Engineer: The target is the archaeal small ribosomal subunit protein uS19: MARKEFTFKGKTVQELEAMSVEDFSKLCTSRARRTIKRTLVEMKKFLKKAKKAHETMKLGKFAKPVRTHNRDLIVVPGMIGVTVAIYNGKEFVNAEIKERMLGHYLGEFVLTRKKLTHGKAGIGATKSSTAINARG

The starting binder is a nanobody, numbered sequentially along its chain: QVQLQESGGGLVQAGGSLRLSCAASGTIFRNIPMGWYRQAPGKQREWVAGILFAGTTAYADFVKGRFTISRDNAKNTVFLQMNSLKPEDTAVYYCNRLPPEDEDDPGPWGKGTQVTVSS

Here is the predicted structure of the unmutated complex.
């Protein structure tokens, strides 16, 4: 066996991607489920943008990161493979959403302003508002 | 100087496999989305596969599971494993960055690597 396939609460990524946000929330911790319910309108707006980002990637281009100020959004299957830009108090910081991030808060994947290295100026890695944000 | 160096091409019979490599140097190619493209004689260059810095991949429809893009970020190298090759895959293969959605041209190109698939 070459490697173990990722699962979340016993479900494969394909099974998870077929689930509604509500059904996915039932697999999460009680805290995460309550957060999903509280943020559902914002979550669904975010997921519309995520769907557009997936469509852009199928054309051989990378989509602009999906921006949000809401660090409390829970990572759900519809976000996998999307680059999100999460505001840290000063700027947007990019993160690619991976399967192992499911059920976690978006804010867990972005350092706060005080913990960032001071090296984001100019194009050294790229502008923070573009789809490329390298921290070199 | 040239900051993209493609290699691994060659002559192979239909149904065969090749593994392409792309060495990218210079700061412009660090920590960014990368891709493979190809250009057959008399045709426009077309996108084949793309990979984001953390490993998210996407493929053109004609690939149909036959090719796999990967990257080694420590060496800033991108790979294309090509299986079940067909004569229509004959082309010069190039690597480059993926352009953002508002750009059409990723910039300077390397020399590419020739892939020739005989029937």
């Amino acid at each position: 066996m070459a490697r173990k396939e990722f699962t979340f609460k016993g479900k494969t990524v394909q099974e998870l991607e077929a689930m509604s946000v509500e059904d996915f929330s039932k697999l999460c911790t009680s805290r995460a489920r309550r957060t999903i319910k509280r943020t559902l309108v914002e979550m669904k707006k975010f997921l519309k943008k995520a769907k557009k980002a997936h469509e852009t990637m199928k054309l051989g281009k990378f989509a602009k990161p999906v921006r949000t100020h809401n660090r409390d959004l829970i990572v759900v299957p519809g976000m996998i493979g999307v680059t999100v830009a999460i505001y840290n108090g000063k700027e947007f910081v990019n993160a690619e959403i991976k399967e192992r991030m499911l059920g976690h808060y978006l804010g867990e994947f972005v350092l706060t302003r005080k913990k960032l290295t001071h090296g984001k100026a100019g194009i050294g890695a790229t502008k923070s508002s573009t789809a490329i944000n390298a921290r070199g | 100087q040239v900051q993209l160096q493609e290699s691994g091409g060659g002559l192979v019979q239909a149904g065969g496999s090749l593994r392409l490599s792309c060495a990218a140097s210079g700061t412009i190619f660090r920590n960014i989305p990368m891709g493979w493209y190809r250009q057959a004689p008399g045709k426009q260059r077309e996108w084949v596969a793309g990979i984001l810095f953390a490993g998210t991949t996407a493929y053109a429809d004609f690939v149909k599971g036959r090719f796999t893009i990967s990257r080694d970020n420590a060496k800033n190298t991108v790979f294309l494993q090509m299986n079940s090759l067909k004569p229509e895959d004959t082309a010069v293969y190039y690597c480059n960055r993926l352009p953002p959605e508002d750009e059409d041209d990723p910039g300077p190109w390397g020399k590419g690597t020739q892939v020739t698939v005989s029937s």

Analyst: Every structure and outcome here is a computed prediction, with no experimental test behind it.

Engineer: The first round is Pro99→Ile, in the binder's CDR3. Does it attach better?

Analyst: No, it is predicted to attach about as before, so the starting sequence remains the working design. Either residue bonds backbone to backbone with the target's Phe62, which suggests the proline ring is dispensable. Elsewhere, binder Asp102 gains a salt bridge to target Lys64, while framework Trp47 loses its contact with target Lys58.

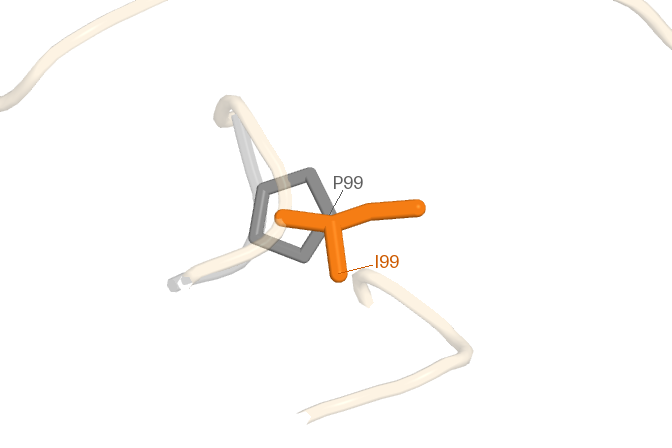
Pro99→Ile, with the old binder laid onto the new pose, the old side chain gray and the new one orange; target residues, blue in these close-ups, are too distant to appear here. Dashes in these pictures mark polar contacts in a single prediction; a bond that most other predictions lack is treated as absent in the text.

Engineer: What does Leu52→Lys, in CDR2, do to binding?

Analyst: Predicted binding is essentially unaltered, and leucine stays. Leucine rests against Glu96 on a target strand. Lysine keeps that contact, reaches target Met57, and hydrogen-bonds to the target's Gly81 backbone and Thr83. Binder Ala58 and Leu98 also settle against Met57. The added contacts bring no clear gain, perhaps because confining a flexible, charged side chain has its own cost.

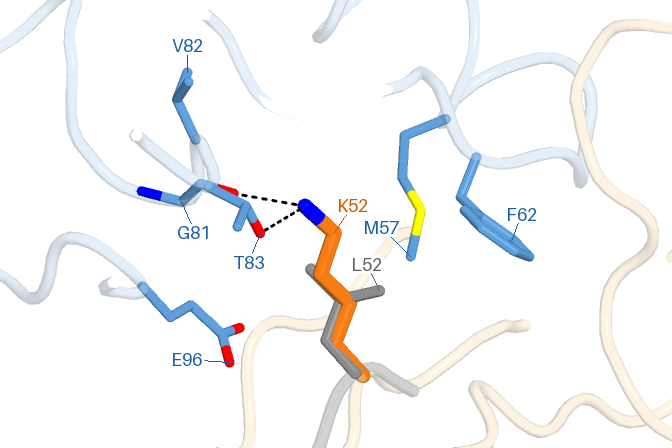
Leu52→Lys, with target Met57, Gly81, Thr83 and Glu96.

Engineer: With Leu98→Arg in CDR3, does the binder become less sticky?

Analyst: Yes, far less sticky in the prediction, so the swap is dropped. Leucine only grazes Gly60 and Phe62 in a target loop, and the variant has no reliable placement on the target. Such light contact explains little. Leucine may support the shape of CDR3, or arginine may sit poorly near target Lys61.

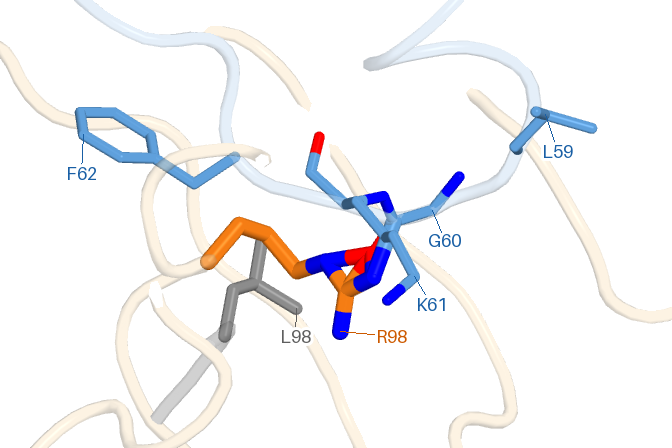
Leu98→Arg, with target Gly60, Lys61 and Phe62.

Engineer: Does Pro99→Arg/Glu103→Tyr, both in CDR3, improve attachment?

Analyst: No, it is expected to attach much less well, and neither swap is kept. Originally Pro99 bonds to the backbone of target Phe62, and the backbone of Glu103 bonds to target Lys61. Afterwards the docking is uncertain. Adding a positive charge and removing a negative one may be unwelcome beside that lysine, but the two effects cannot be separated.

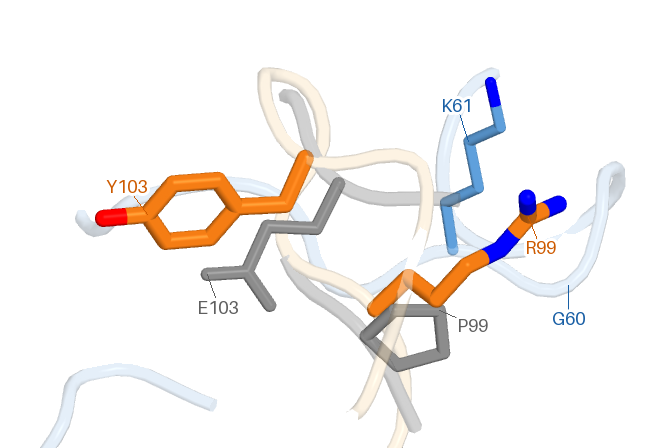
Pro99→Arg/Glu103→Tyr, with target Gly60 and Lys61.

Engineer: What is the consequence of Glu101→Leu, in the same loop?

Analyst: Greatly reduced binding is predicted, so glutamate stays. It hydrogen-bonds to Thr56 in a target helix, and its backbone pairs with that of target Phe62. Leucine has a similar bulk but no polar tip, and no dependable binding arrangement emerges. The carboxylate probably helps anchor CDR3 on this lysine-rich surface.

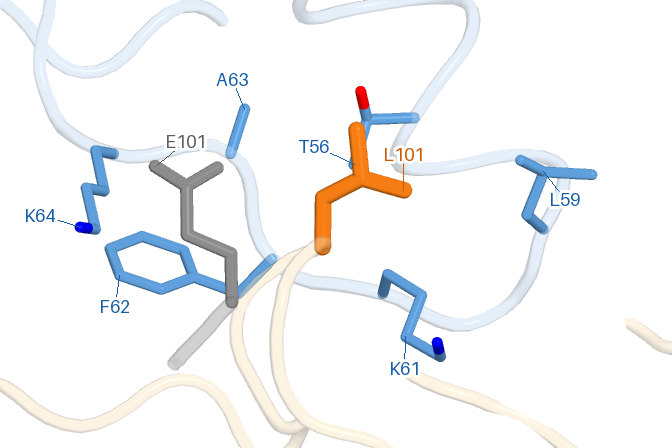
Glu101→Leu, with target Thr56, Lys61, Phe62 and Lys64.

Engineer: Is the binder less sticky with Ala54→Pro, in CDR2?

Analyst: Yes, the modelled loss is large, and proline is rejected. Alanine lies against target Glu96, and its backbone hydrogen-bonds to that residue and to target Lys98. The variant cannot be placed with confidence. Proline has no amide hydrogen to donate and restricts backbone angles, either of which could disrupt those bonds.

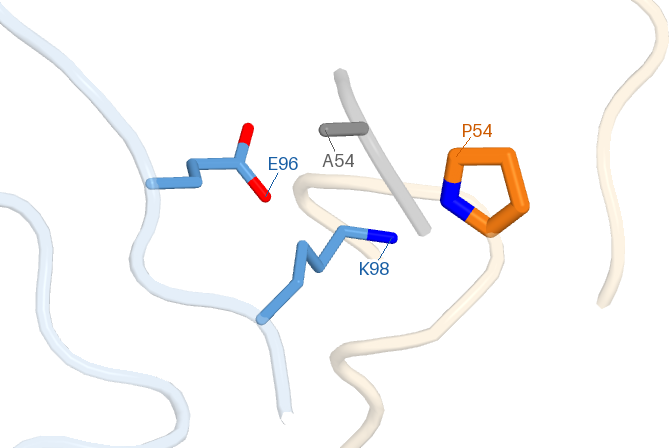
Ala54→Pro, laid onto the earlier design's pose, with target Glu96 and Lys98.

Engineer: Does the binder attach better with its own Thr56→Asn, also in CDR2?

Analyst: No, predicted attachment is much poorer, and threonine stays. It fits against the target's Gly81 and hydrogen-bonds to target Glu96, whereas the asparagine variant finds no convincing fit. Asparagine can form hydrogen bonds too, so I infer that threonine's compact, branched shape and the position of its hydroxyl matter.

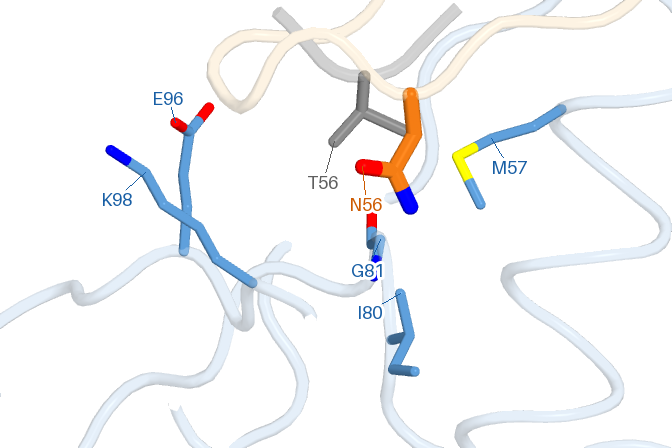
Binder Thr56→Asn, with target Gly81, Glu96 and Lys98.

Engineer: How does Pro99→Gly/Asp104→Glu, in CDR3, affect binding?

Analyst: Computed binding is reduced, and the pair is set aside. Before the swaps, Pro99 makes its backbone bond to target Phe62 and Asp104 forms a salt bridge with target Lys61. After them, the binder's position is unclear. Glycine may loosen the loop, or the longer glutamate may misplace the charge. This round cannot distinguish the two.

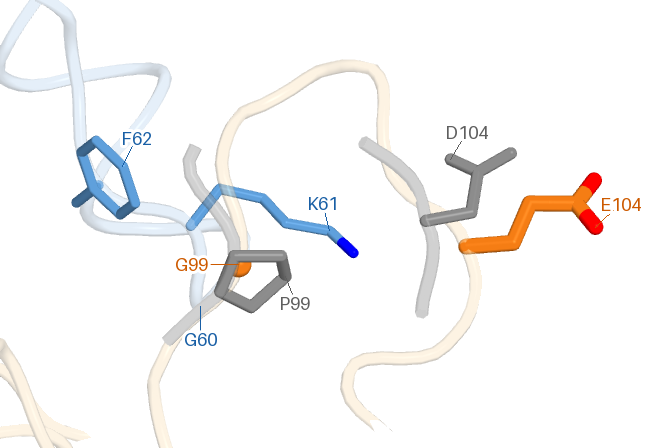
Pro99→Gly/Asp104→Glu, with target Gly60, Lys61 and Phe62.

Engineer: Does Ala54→Asp make it less sticky?

Analyst: Yes, it is predicted to be much less sticky, so alanine remains. Its backbone bonds to target Glu96 and Lys98 give way to a complex with no trustworthy geometry. Although that lysine might seem a partner for aspartate, alanine sits directly against Glu96, where another negative charge is likely to be repelled.

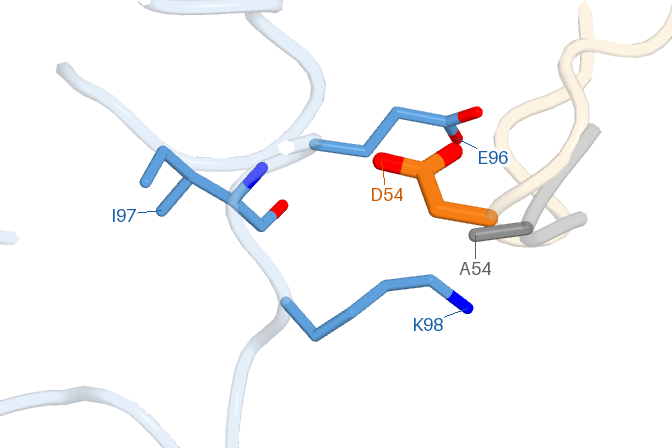
Ala54→Asp, laid onto the earlier design's pose, with target Glu96 and Lys98.

Engineer: Is attachment better with Thr56→Tyr/Leu98→Ile in the binder?

Analyst: No, it is expected to be far weaker, and both swaps are discarded. Threonine's fit against target Gly81 and Glu96 and leucine's light touch on the target loop have no reliable counterpart in the variant. Tyrosine may be too large for that spot, but isoleucine's different branching could also disturb CDR3.

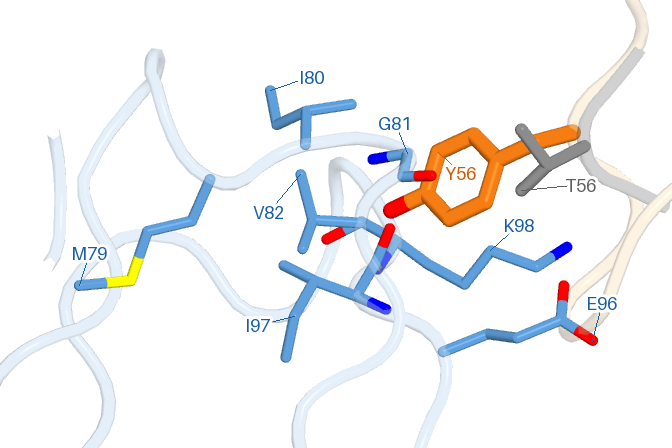
Binder Thr56→Tyr, laid onto the earlier design's pose, with target Gly81, Glu96 and Lys98.

Engineer: What follows from Leu98→Gly/Pro100→Gly, in CDR3?

Analyst: A steep fall in predicted binding, so the working design is unchanged. Pro100 leans on the ring of target Phe62, and Leu98 brushes it. With both side chains gone, no clear docking emerges. Two glycines remove nonpolar surface and probably leave the loop too mobile, though neither can be blamed individually.

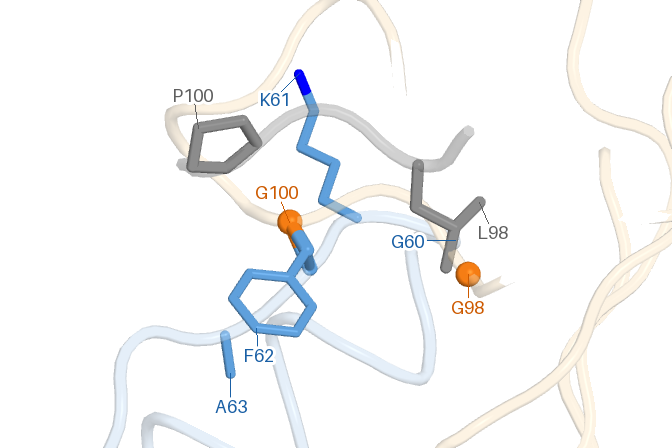
Leu98→Gly/Pro100→Gly, with target Gly60, Lys61 and Phe62.

Engineer: Does Pro33→Leu, in CDR1, cost any stickiness?

Analyst: Yes, a great deal in the prediction, and proline is retained. It also sits against target Phe62, while the leucine variant cannot be positioned reliably. Both residues are nonpolar, so the likely issue is shape: leucine projects farther and lacks the ring that constrains the backbone.

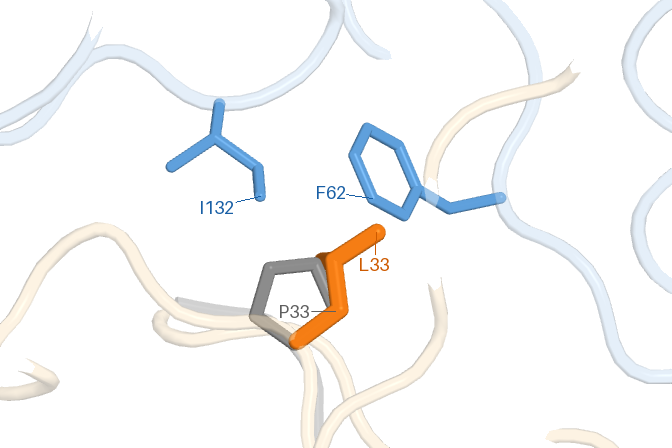
Pro33→Leu, laid onto the earlier design's pose, with target Phe62 and Ile132.

Engineer: Does Asn31→Asp/Ala54→Phe, across CDR1 and CDR2, attach better?

Analyst: No, modelled attachment is much worse, and neither is adopted. Asn31 has no lasting target contact, while Ala54 holds its backbone close to target Glu96 and Lys98. The variant's binding geometry is unresolved. A bulky ring could obstruct that close approach, although the added charge at position 31 may contribute.

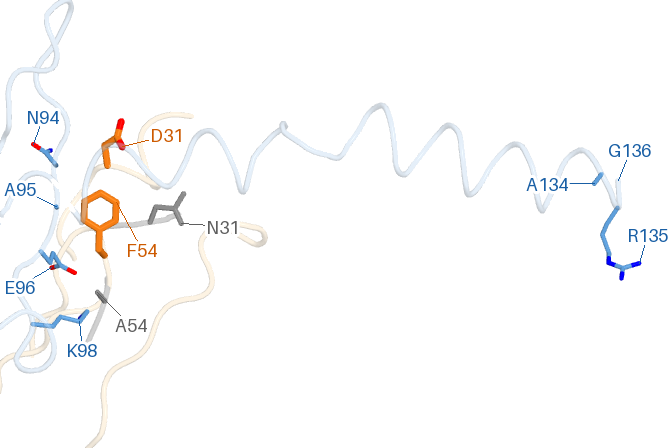
Asn31→Asp/Ala54→Phe, with target Glu96, Lys98 and Arg135.

Engineer: What is the effect of Phe53→Pro/Pro100→Ala, in CDR2 and CDR3?

Analyst: Enhanced binding is predicted, and both swaps enter the working design. The contacts do not explain it. Position 53 only skims target Glu96 before and after, and Ala100 merely brushes target Lys61 and Phe62, where proline rested on Phe62. The new proline might steady CDR2, or alanine might relax CDR3, but neither swap earns the credit alone.

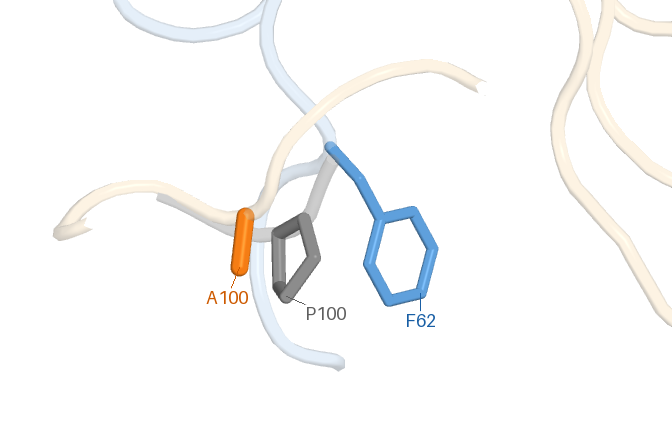
Pro100→Ala, with target Phe62.

Engineer: On that working design, does Ala54→Gly make the binder less sticky?

Analyst: No, it is predicted to be about equally sticky, and alanine is kept. Glycine gives up the packing against target Glu96 but preserves the backbone bonds to Glu96 and target Lys98. Taken with the proline, aspartate and phenylalanine variants, this suggests the position needs an unobstructed backbone more than a side chain.

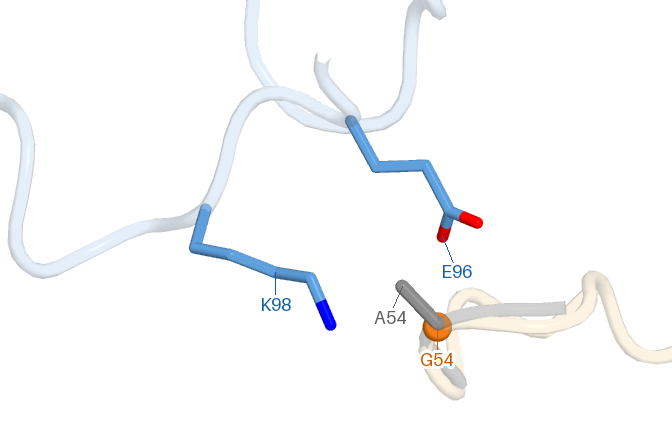
Ala54→Gly, with target Glu96 and Lys98.

Engineer: Does Ala58→Trp, in CDR2, help it attach?

Analyst: Yes, it is expected to attach better, and tryptophan joins the working design. Alanine hardly reaches Met57 in the target helix. Tryptophan packs against that residue and hydrogen-bonds to its backbone. The indole seems well suited, offering a broad nonpolar face to the methionine and an NH to the main chain.

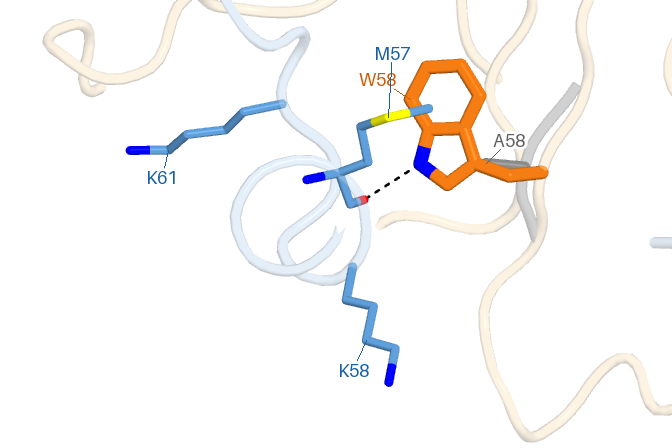
Ala58→Trp, with the old binder laid onto the new pose, beside target Met57, Lys58 and Lys61.

Engineer: What does Leu52→Arg/Tyr59→His, both in CDR2, mean for binding?

Analyst: Predicted binding is sharply reduced, so both are left out. Arginine keeps leucine's contact with target Glu96, adds target Met57 and bonds to the backbone of target Gly81. Position 59 makes no persistent target contact with either residue. These contacts do not account for the loss. Arginine might crowd the binder's Trp58, or removing tyrosine might unsettle the nanobody itself.

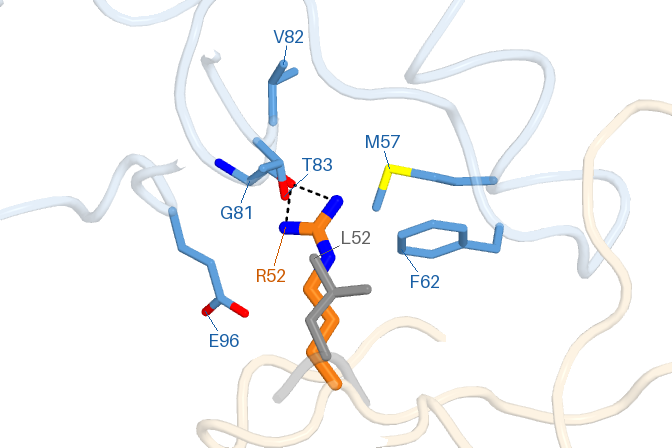
Leu52→Arg, with target Met57, Gly81, Thr83 and Glu96.

Engineer: And is it less sticky with Leu52→Val?

Analyst: Yes, far less sticky by prediction, and leucine stays. The shorter valine scarcely reaches target Glu96, and binder Gly55 loses its backbone hydrogen bond to that residue. Since lysine is tolerated in the earlier round, position 52 seems to need enough reach to support CDR2 against Glu96, though the arginine variant warns that length is no guarantee.

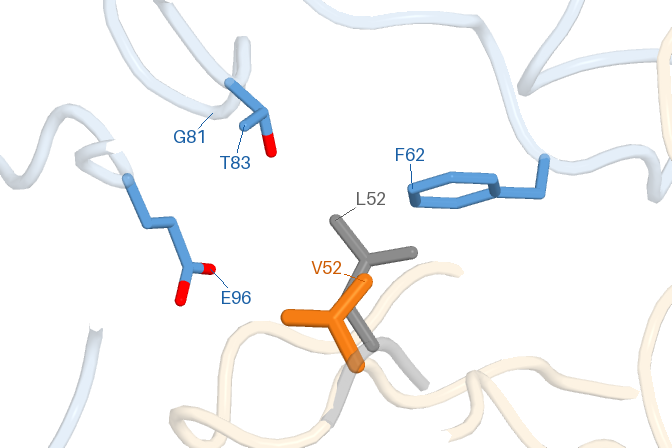
Leu52→Val, with target Phe62, Gly81, Thr83 and Glu96.

Engineer: Which design comes out best overall?

Analyst: The one carrying Phe53→Pro/Ala58→Trp/Pro100→Ala. It is predicted to bind far better than the start, with moderate confidence in the modelled interface. Its sequence is: QVQLQESGGGLVQAGGSLRLSCAASGTIFRNIPMGWYRQAPGKQREWVAGILPAGTTWYADFVKGRFTISRDNAKNTVFLQMNSLKPEDTAVYYCNRLPAEDEDDPGPWGKGTQVTVSS

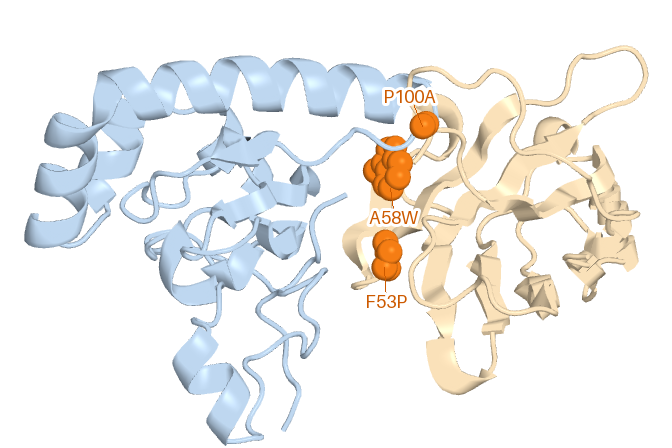
The whole final complex, with the target pale blue, the binder pale orange and the side chains that differ from the start as orange spheres.

Engineer: What does this target want from a binder?

Analyst: The predictions favor a close fit to three patches. Around target Glu96, Lys98 and Gly81, they favor leucine's reach at binder position 52, alanine or glycine at 54, backbone bonds from 54 through 56, and threonine at 56. At target Met57, they favor tryptophan at binder position 58.

Along the target loop from Gly60 to Phe62, they favor compact nonpolar residues, with binder Pro33 and Ala100 against Phe62 in the final complex and framework Trp47 against Gly60. Backbone bonds from binder positions 99, 101 and 103 hold that loop, while the side chain of Glu101 bonds to the target's Thr56. Binder Leu98 is best retained despite its light contact.

The single swaps argue against proline or aspartate at binder position 54, leucine at 33 or 101, valine at 52, asparagine at 56 and arginine at 98. Less directly, the paired swaps discourage large rings at 54 or 56 and added glycines in CDR3. Extra contacts alone do not ensure stronger predicted binding.